# Fitting an antibody to the sulfur carrier protein ThiS

The surface our antibody Fv covers on ThiS, from Bacteroidota, brings together strands, a helix and their loops, mixing hydrophobic side chains with lysines and asparagines. Nothing here is measured in a lab: every structure and outcome is a computed prediction.

The target: MHITFNNKNQQIQEQTSVQTIIDELIGEKQKGIAVAINETVVPKVQWSTCWLQPDDKVLVIKATQGG

The starting antibody: VH: QVQLQESGPGLVKPSETLSLTCTVSGGSVSDDDVEWGWIRQPPGKGLEWIGSIEDGESTYYNPSLKSRVTISVDTSKNQFSLKMNSMTAADTAVYYCARIEDVPIGGKRILGNEYLQYWGQGTLVTVSS VL: QSALTQPPSVSGAPGQRVAISCTGSSANNRNYEDVHWYQQLPRTAPKLLIYGSDKRPSGVPDRFSGSQSGTSASLVITGLQPEDEADYFCQSVEYGVSRYVFGTGTKVTVL

Here is the predicted structure of the unmutated complex.
């Protein structure tokens, strides 16, 4: 299935969680980041139980002081 | 505008430790949301990222070099530094410091699209007896 | 051990168009990472030429352009000038292997 990851098309397996794609694509640097799906932030505690859907728009944002 | 200048010895003996310093001007080495890196280039060859430091405390190293590299910051001198142990002839290269930036999307800072906006002039380090 | 593969050399006459490819080799679906380009004139430090796949910093002539599609990126120089004779490197991000990965480099020769 296809998603958009940081404004680029990405082909992923079905039944992929947010935690799985972050582990695969970002690796070790997960501290201080936020993940948004379709302009809605997904809290880190939900990454392992949040499943990606076809055509989801995923952004990996540097979570800084409101800035 | 930000400027970077490498300093350190041009000659290092085999097995000794390389110590280089990058002086930052036109900006602060301790700025939040900024990453400072070291890159090297053997003569006539390609570029290799050695490591970097982010937010003055988080360090990241190329896995092939990690066991012998240390990067640190001296905020009082507005500098960051590279130490590399156990130098060999294969470590002969031009060493660059750099400031690393990201490409924003929709006004947000994005992880995974970083680039090296400002480079120092480079300093040649020769490892020879 | 990720590397971005570039042709070792390309050449063209003044005024011609040259293109340099940059192809990744490590993870599935490599089109999510921006590719950046650097120009290295002889005996100088690299200089940022293209960032964010297709953006030119201030002061870079518009005859330099970048694009990215699928697993490959391209730098194009139109209206080739003698001062464009340099080495060109692409760069990308791969946190799971080596944080910052550079291409193998391409020497552009102006005939």
């Amino acid at each position: 299935m296809h998603i958009t990851f940081n404004n680029k098309n990405q082909q992923i397996q079905e039944q992929t969680s947010v935690q799985t794609i972050i582990d695969e694509l970002i690796g070790e640097k997960q501290k201080g980041i936020a993940v948004a799906i379709n302009e809605t932030v997904v809290p880190k505690v939900q990454w392992s139980t949040c499943w990606l859907q076809p055509d989801d728009k995923v952004l990996v944002i540097k979570a800084t002081q409101g800035g | 505008q930000v400027q970077l200048q490498e300093s350190g010895p041009g000659l290092v003996k085999p097995s000794e430790t390389l110590s280089l310093t990058c002086t930052v001007s036109g900006g602060s080495v301790s700025d939040d949301d900024v990453e400072w890196g070291w890159i090297r280039q053997p003569p006539g060859k390609g570029l290799e990222w050695i490591g970097s430091i982010e937010d003055g405390e988080s360090t990241y190293y190329n896995p092939s070099l990690k066991s012998r590299v240390t990067i640190s910051v001296d905020t009082s001198k507005n500098q960051f530094s590279l130490k590399m142990n156990s130098m060999t002839a294969a470590d002969t290269a031009v060493y660059y410091c750099a400031r690393i930036e990201d490409v924003p999307i929709g006004g947000k800072r994005i992880l995974g699209n970083e680039y090296l906006q400002y480079w120092g002039q480079g300093t040649l380090v020769t490892v020879s007896s | 051990q990720s590397a971005l593969t570039q042709p070792p050399s390309v050449s063209g006459a003044p005024g011609q168009r040259v293109a340099i490819s940059c192809t990744g080799s490590s993870a599935n679906n490599r089109n999510y990472e921006d590719v950046h380009w650097y120009q290295q004139l002889p005996r100088t430090a690299p200089k940022l030429l293209i960032y964010g796949s297709d953006k030119r910093p201030s002061g870079v002539p518009d005859r330099f352009s970048g694009s990215q599609s699928g697993t490959s990126a391209s730098l194009v120089i139109t209206g080739l000038q003698p001062e464009d004779e340099a080495d060109y490197f692409c760069q990308s991000v791969e946190y799971g292997v080596s944080r910052y990965v550079f291409g193998t480099g391409t020497k552009v020769t102006v005939l």

H: and L: mark the antibody's heavy and light chains, each numbered sequentially; target residues have no prefix. Each round alters the best design so far, the parent sequence, and only improvements carry forward.

## Round 1: H:R109E

H:R109, in CDR-H3, pairs backbones with K62 and rests against it, although both are positive. Is H:R109E likely to reinforce the interaction? No, it is predicted to undermine it. The antibody can no longer be placed reliably, so contacts cannot tell us why.

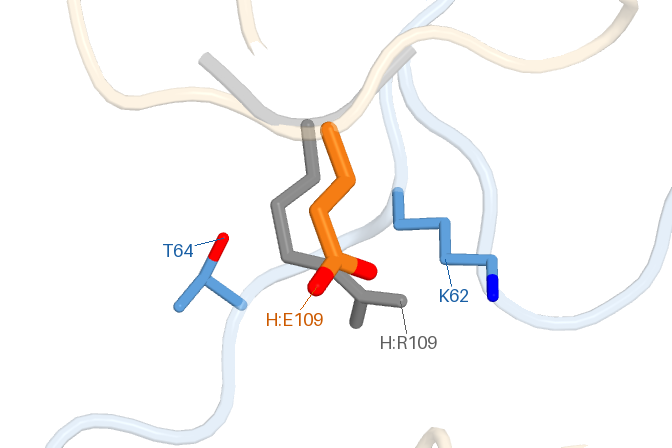
H:R109E near K62 and T64, with the old side chain gray, the new orange and target residues blue. Dashes in these pictures mark polar contacts in a single prediction; the discussion ignores those that don't recur across predictions.

## Round 2: H:L111I

H:L111 nestles against I26, I33 and V60, its backbone hydrogen-bonding to N6 and V60. Would skipping H:L111I mean missing a better binder? Yes, predicted binding improves, so it stays. Isoleucine retains those contacts and adds L25 and K62, though H:D102 loses its K62 salt bridge. Branching nearer the backbone may fit this hydrophobic patch better.

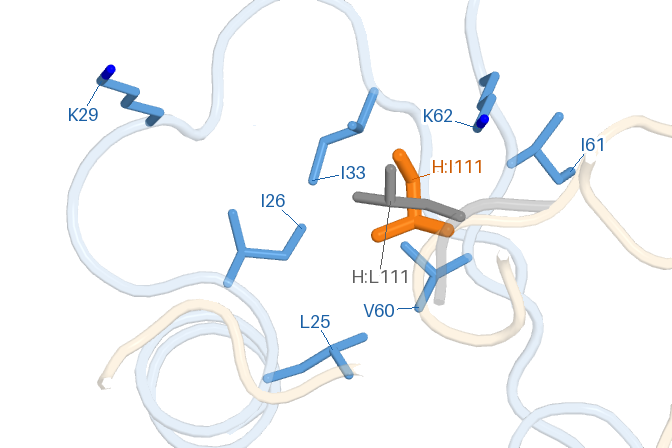
H:L111I among L25, I26, I33, V60 and K62.

## Round 3: L:V97R

L:V97, in CDR-L3, makes no lasting contact. What would you expect L:V97R to do to binding? Probably nothing: the prediction is about level. Arginine finds no partner either, and the parent sequence stands.

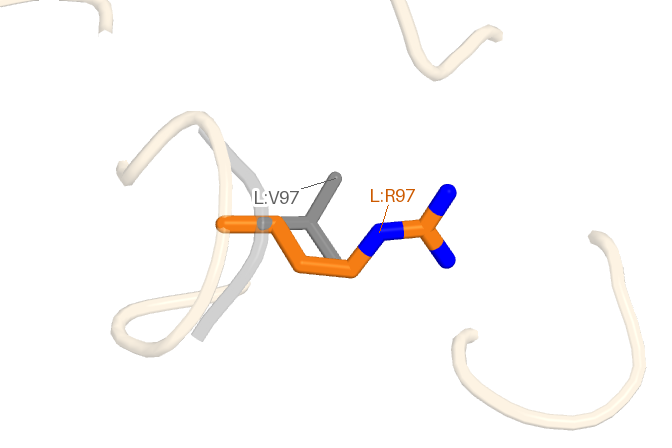
L:V97R, with no target residue near enough to draw.

## Round 4: L:Y95H

L:Y95 leans on helix residues L25 and I26. Suppose we make L:Y95H: is the binder poorer? Yes, it is predicted to be. Histidine touches both and hydrogen-bonds to their backbones, but H:I111 loses L25 and L:Q68 its bond to K8. Tyrosine's larger ring may suit these greasy neighbours better.

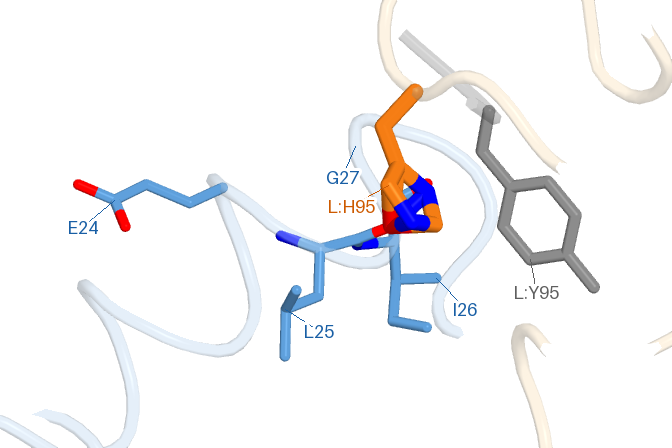
L:Y95H beside E24, L25, I26 and G27.

## Round 5: H:I111N

H:I111 sits among L25, I26, I33, V60 and K62. Is binding gained or reduced with H:I111N? Sharply reduced, the prediction says. No dependable arrangement emerges; plausibly, a polar amide is costly to bury among hydrocarbon side chains.

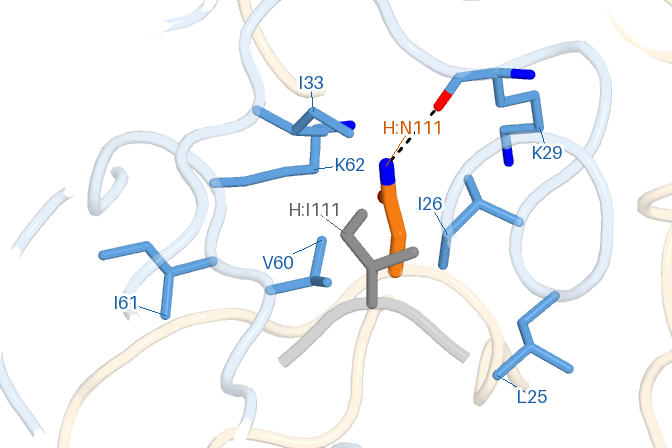
H:I111N among L25, I26, I33, V60 and K62.

## Round 6: L:N31T

L:N31, in CDR-L1, hydrogen-bonds to Q10 through its backbone. Would you call L:N31T better, worse or a tie? Worse, as modelled. That bond survives and H:D102 regains K62, but H:I105 loses N6 and L59, and H:I111 loses L25. The cost may therefore be indirect.

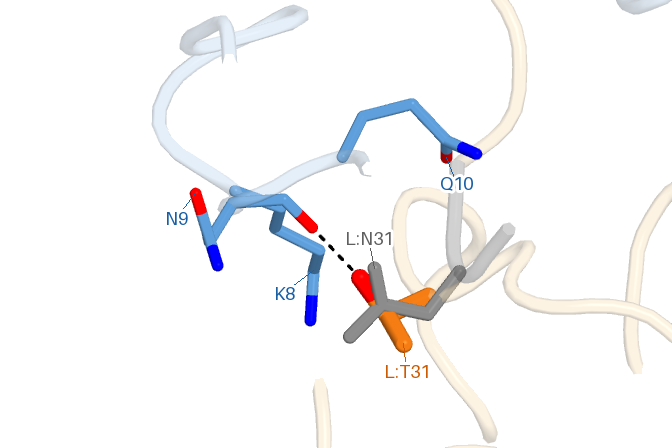
L:N31T beside K8, N9 and Q10.

## Round 7: L:S53D

L:S53, in CDR-L2, hydrogen-bonds to K8. Is L:S53D likely to reinforce the interaction? Yes, it is predicted to, and it joins the parent sequence. Aspartate forms a salt bridge with K8, so charge pairing probably helps. Elsewhere, H:E54 gains a bridge to K29.

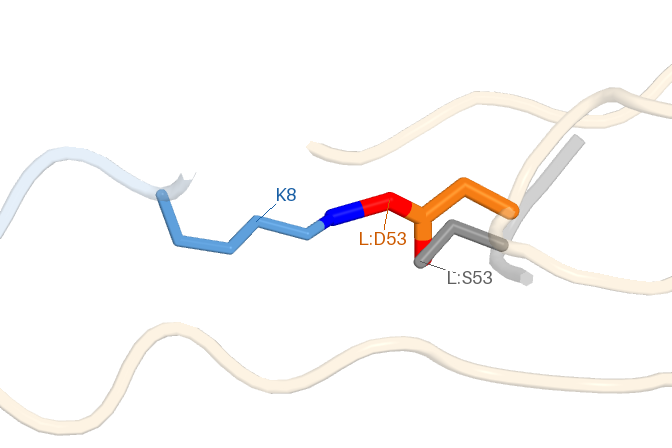
L:S53D beside K8.

## Round 8: H:R109S

H:R109 still lies along K62. Would passing over H:R109S cost us a better binder? No, predicted binding declines. Serine keeps the backbone bond and packing while removing the like charge, so local contacts don't explain this. H:E54's lost bridge to K29 may contribute.

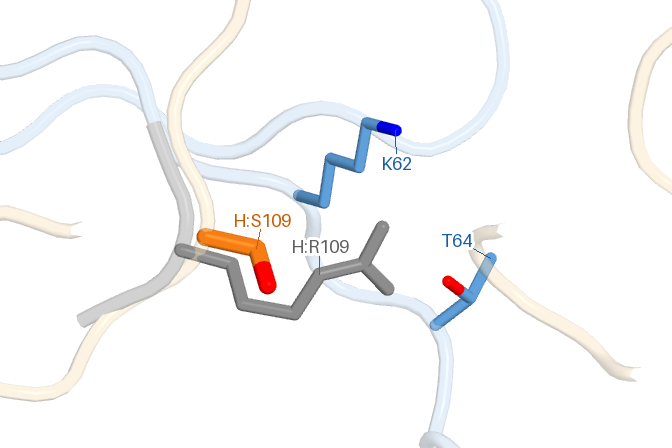
H:R109S near K62 and T64.

## Round 9: H:I105N

H:I105, in CDR-H3, covers N6, N7 and L59. What should H:I105N do to binding? The prediction is a large weakening. Asparagine only grazes N7, suggesting that this site needs nonpolar bulk despite the target's two amides.

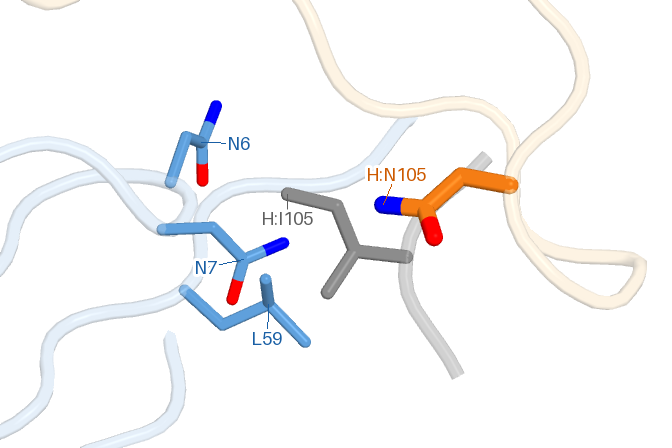
H:I105N near N6, N7 and L59.

## Round 10: H:I105Q, L:N31D, L:V97R

H:I105 holds the same patch, L:N31 now just brushes Q10, and L:V97 has no steady partner. Suppose H:I105Q, L:N31D and L:V97R arrive together: is the binder poorer? Yes, far poorer in the prediction. Glutamine hydrogen-bonds to N7, aspartate skims K8 and N9, and arginine stays idle. Lost isoleucine packing is a likely contributor, though not isolated here.

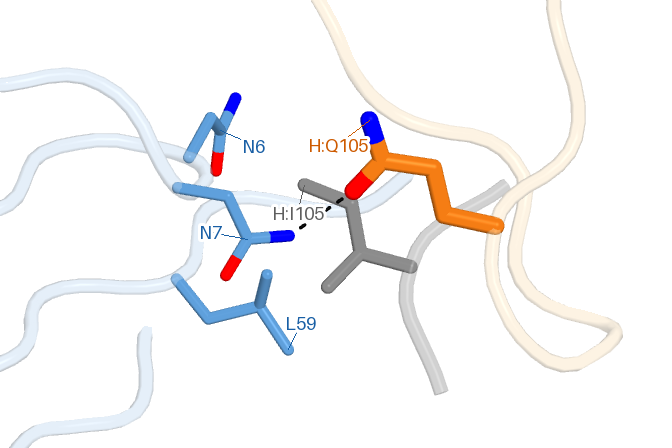
H:I105Q near N6, N7 and L59.

## Round 11: H:I105Q, L:G96N, L:V97R

Unlike H:I105 on its patch, L:G96 and L:V97 lack stable contacts. Is binding gained or reduced with H:I105Q, L:G96N and L:V97R? Reduced, as computed. Glutamine scarcely reaches N7, asparagine bonds to E24's backbone, and arginine remains unengaged. The new bond apparently cannot repay the lost packing.

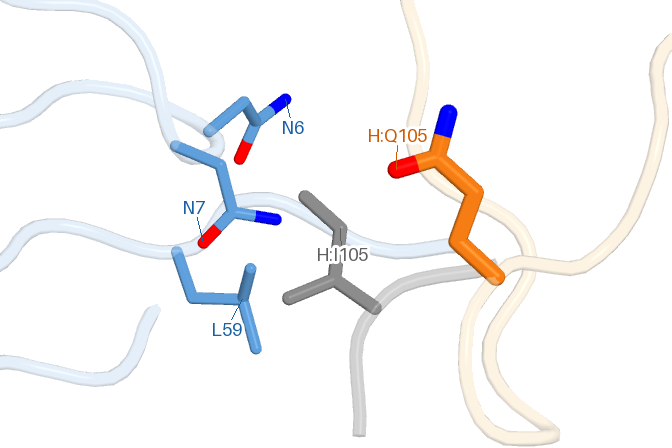
H:I105Q with N6, N7 and L59.

## Round 12: H:G56D

H:G56, in CDR-H2, has no regular partner. Is H:G56D better, worse or a tie? A predicted tie, so glycine stays. Aspartate grazes Q65, the antibody shifts, and H:E54 and L:R99 leave K29. Losing both an attraction and a repulsion there may roughly balance.

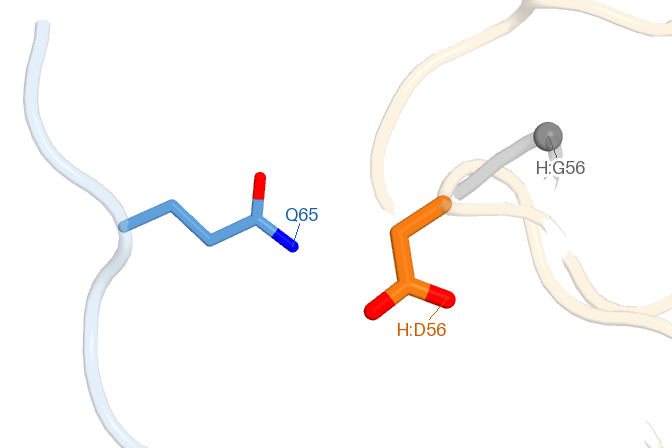
H:G56D near Q65.

## Round 13: H:D32S, L:Y32L, L:P57A

H:D32 brushes G67, L:Y32 lies across K8, N9 and Q10, and L:P57 makes no lasting contact. Are H:D32S, L:Y32L and L:P57A likely to reinforce the interaction? Yes, predicted binding improves, and all three carry forward. Of the new residues, only leucine even grazes the target, at K8. However, L:N31 bonds to N9's backbone, while L:Y95 trades I26 for F5 and a bond to Q10. Neighbours may be settling better, but no single swap can claim the credit.

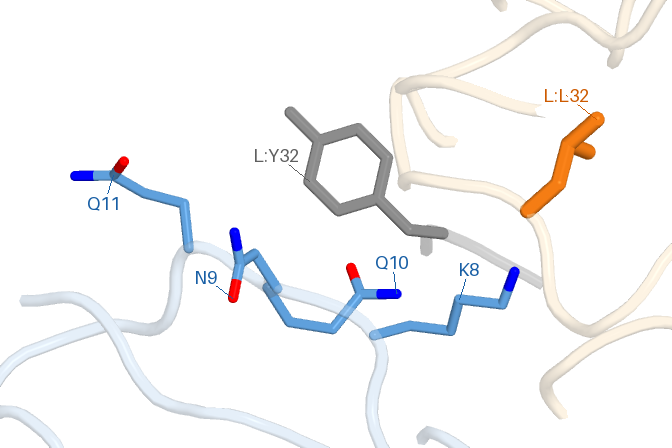
L:Y32L beside K8, N9, Q10 and Q11.

## Round 14: L:R30W, L:E33A

In CDR-L1, L:R30 salt-bridges E24 and touches L25, while L:E33 skims F5, N6 and K8. Would dropping L:R30W with L:E33A mean missing a better binder? Yes, the pair is predicted to bind better, and both stay. Tryptophan spreads over Q10, I12, I21, E24 and L25; alanine hardly reaches K8. Covering strand and helix together plausibly outweighs the lost salt bridge, though alanine may also help.

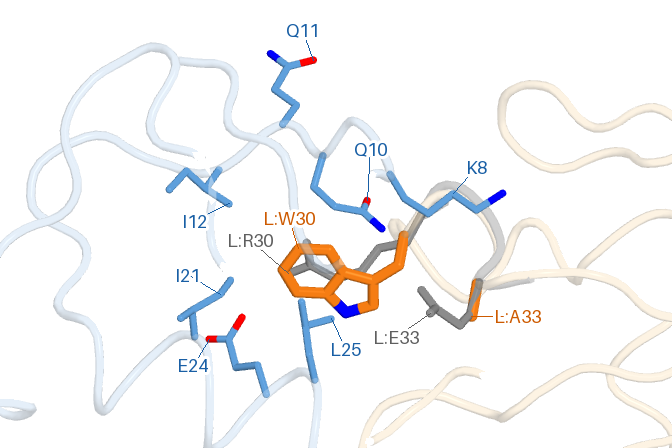
L:R30W and L:E33A with K8, Q10, I12, I21, E24 and L25.

## Round 15: L:W30F, L:D34S, L:G96A

L:W30 covers that patch, L:D34 salt-bridges K8, and L:G96 now pairs backbones with E24 and L25. What would you expect from L:W30F, L:D34S and L:G96A? Much weaker binding is predicted. The antibody shifts: phenylalanine makes only a backbone bond to K8, serine just brushes K8, and alanine pairs with I26 instead. Lost packing, lost charge pairing and altered backbone bonds could each contribute.

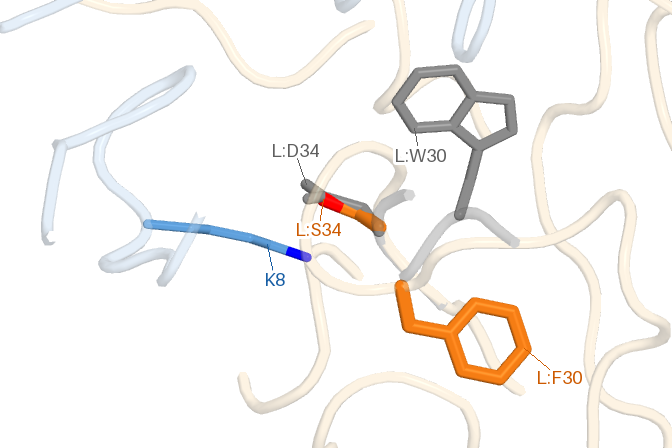
L:W30F and L:D34S near K8, with the old binder laid onto the new pose.

## Round 16: H:E54Y, H:I105E, L:W30R

H:E54 now salt-bridges K62, H:I105 covers N6, N7 and L59, and L:W30 spans strand and helix. Suppose we make H:E54Y, H:I105E and L:W30R: is the binder poorer? Yes, as modelled. Tyrosine rests on K29, glutamate hydrogen-bonds to N7, and arginine returns to E24 and L25. These contacts probably cannot replace two packed patches, although the swaps' effects are inseparable.

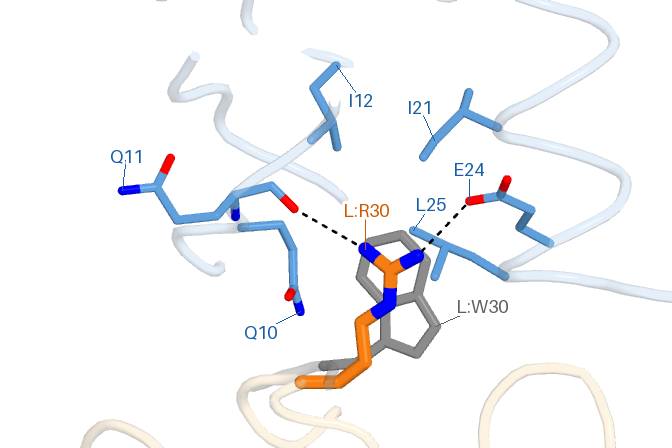
L:W30R with Q10, I12, I21, E24 and L25.

## Round 17: H:E54G, H:I110N

H:E54 pairs with K62, and H:I110 leans on N6. Is binding gained or reduced with H:E54G and H:I110N? Predicted binding falls, so the parent sequence stands. Glycine loses contact, while asparagine hydrogen-bonds to N6 and V60's backbone, and H:D102 picks up K62. Either swap could be responsible; new hydrogen bonds may merely replace bonds to water.

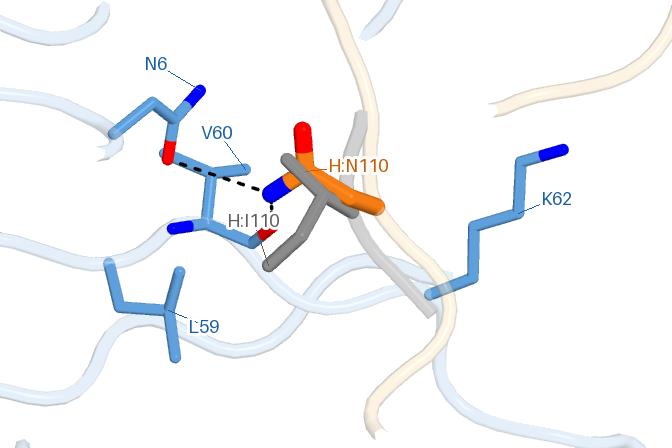
H:I110N with N6, L59, V60 and K62.

## What does ThiS want from a binder?

The best design carries H:D32S, H:L111I, L:R30W, L:Y32L, L:E33A, L:S53D and L:P57A. It is predicted to bind far better than the start, through a confidently modelled interface.

Its sequence: VH: QVQLQESGPGLVKPSETLSLTCTVSGGSVSDSDVEWGWIRQPPGKGLEWIGSIEDGESTYYNPSLKSRVTISVDTSKNQFSLKMNSMTAADTAVYYCARIEDVPIGGKRIIGNEYLQYWGQGTLVTVSS VL: QSALTQPPSVSGAPGQRVAISCTGSSANNWNLADVHWYQQLPRTAPKLLIYGDDKRASGVPDRFSGSQSGTSASLVITGLQPEDEADYFCQSVEYGVSRYVFGTGTKVTVL

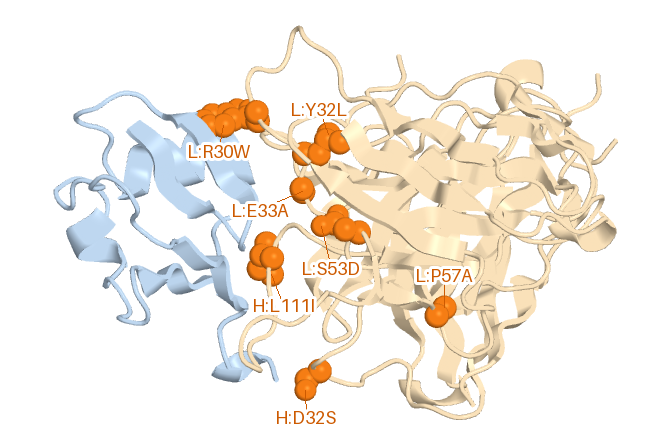
The final complex, with ThiS pale blue, the antibody pale orange and changed side chains as orange spheres.

The predictions favor three hydrophobic anchors: H:I111 against I33 and V60, H:I105 over N6, N7 and L59, and the broad ring of L:W30 between strand and helix, although that last position is only ever changed alongside others. Nearby, on F5 and L25, they favor L:Y95.

They also favor acidic partners for the lysines, L:D34 and L:D53 at K8, and H:E54 and H:D55 at K62. Backbone pairing completes the fit: H:R109 with K62, H:I111 with V60, and L:G96 with E24 and L25.

They disfavor polar replacements at the anchors, histidine for L:Y95, threonine for L:N31, and glutamate or serine for H:R109, despite its positive neighbour. On this surface, trading hydrophobic packing for a hydrogen bond is generally predicted to lose.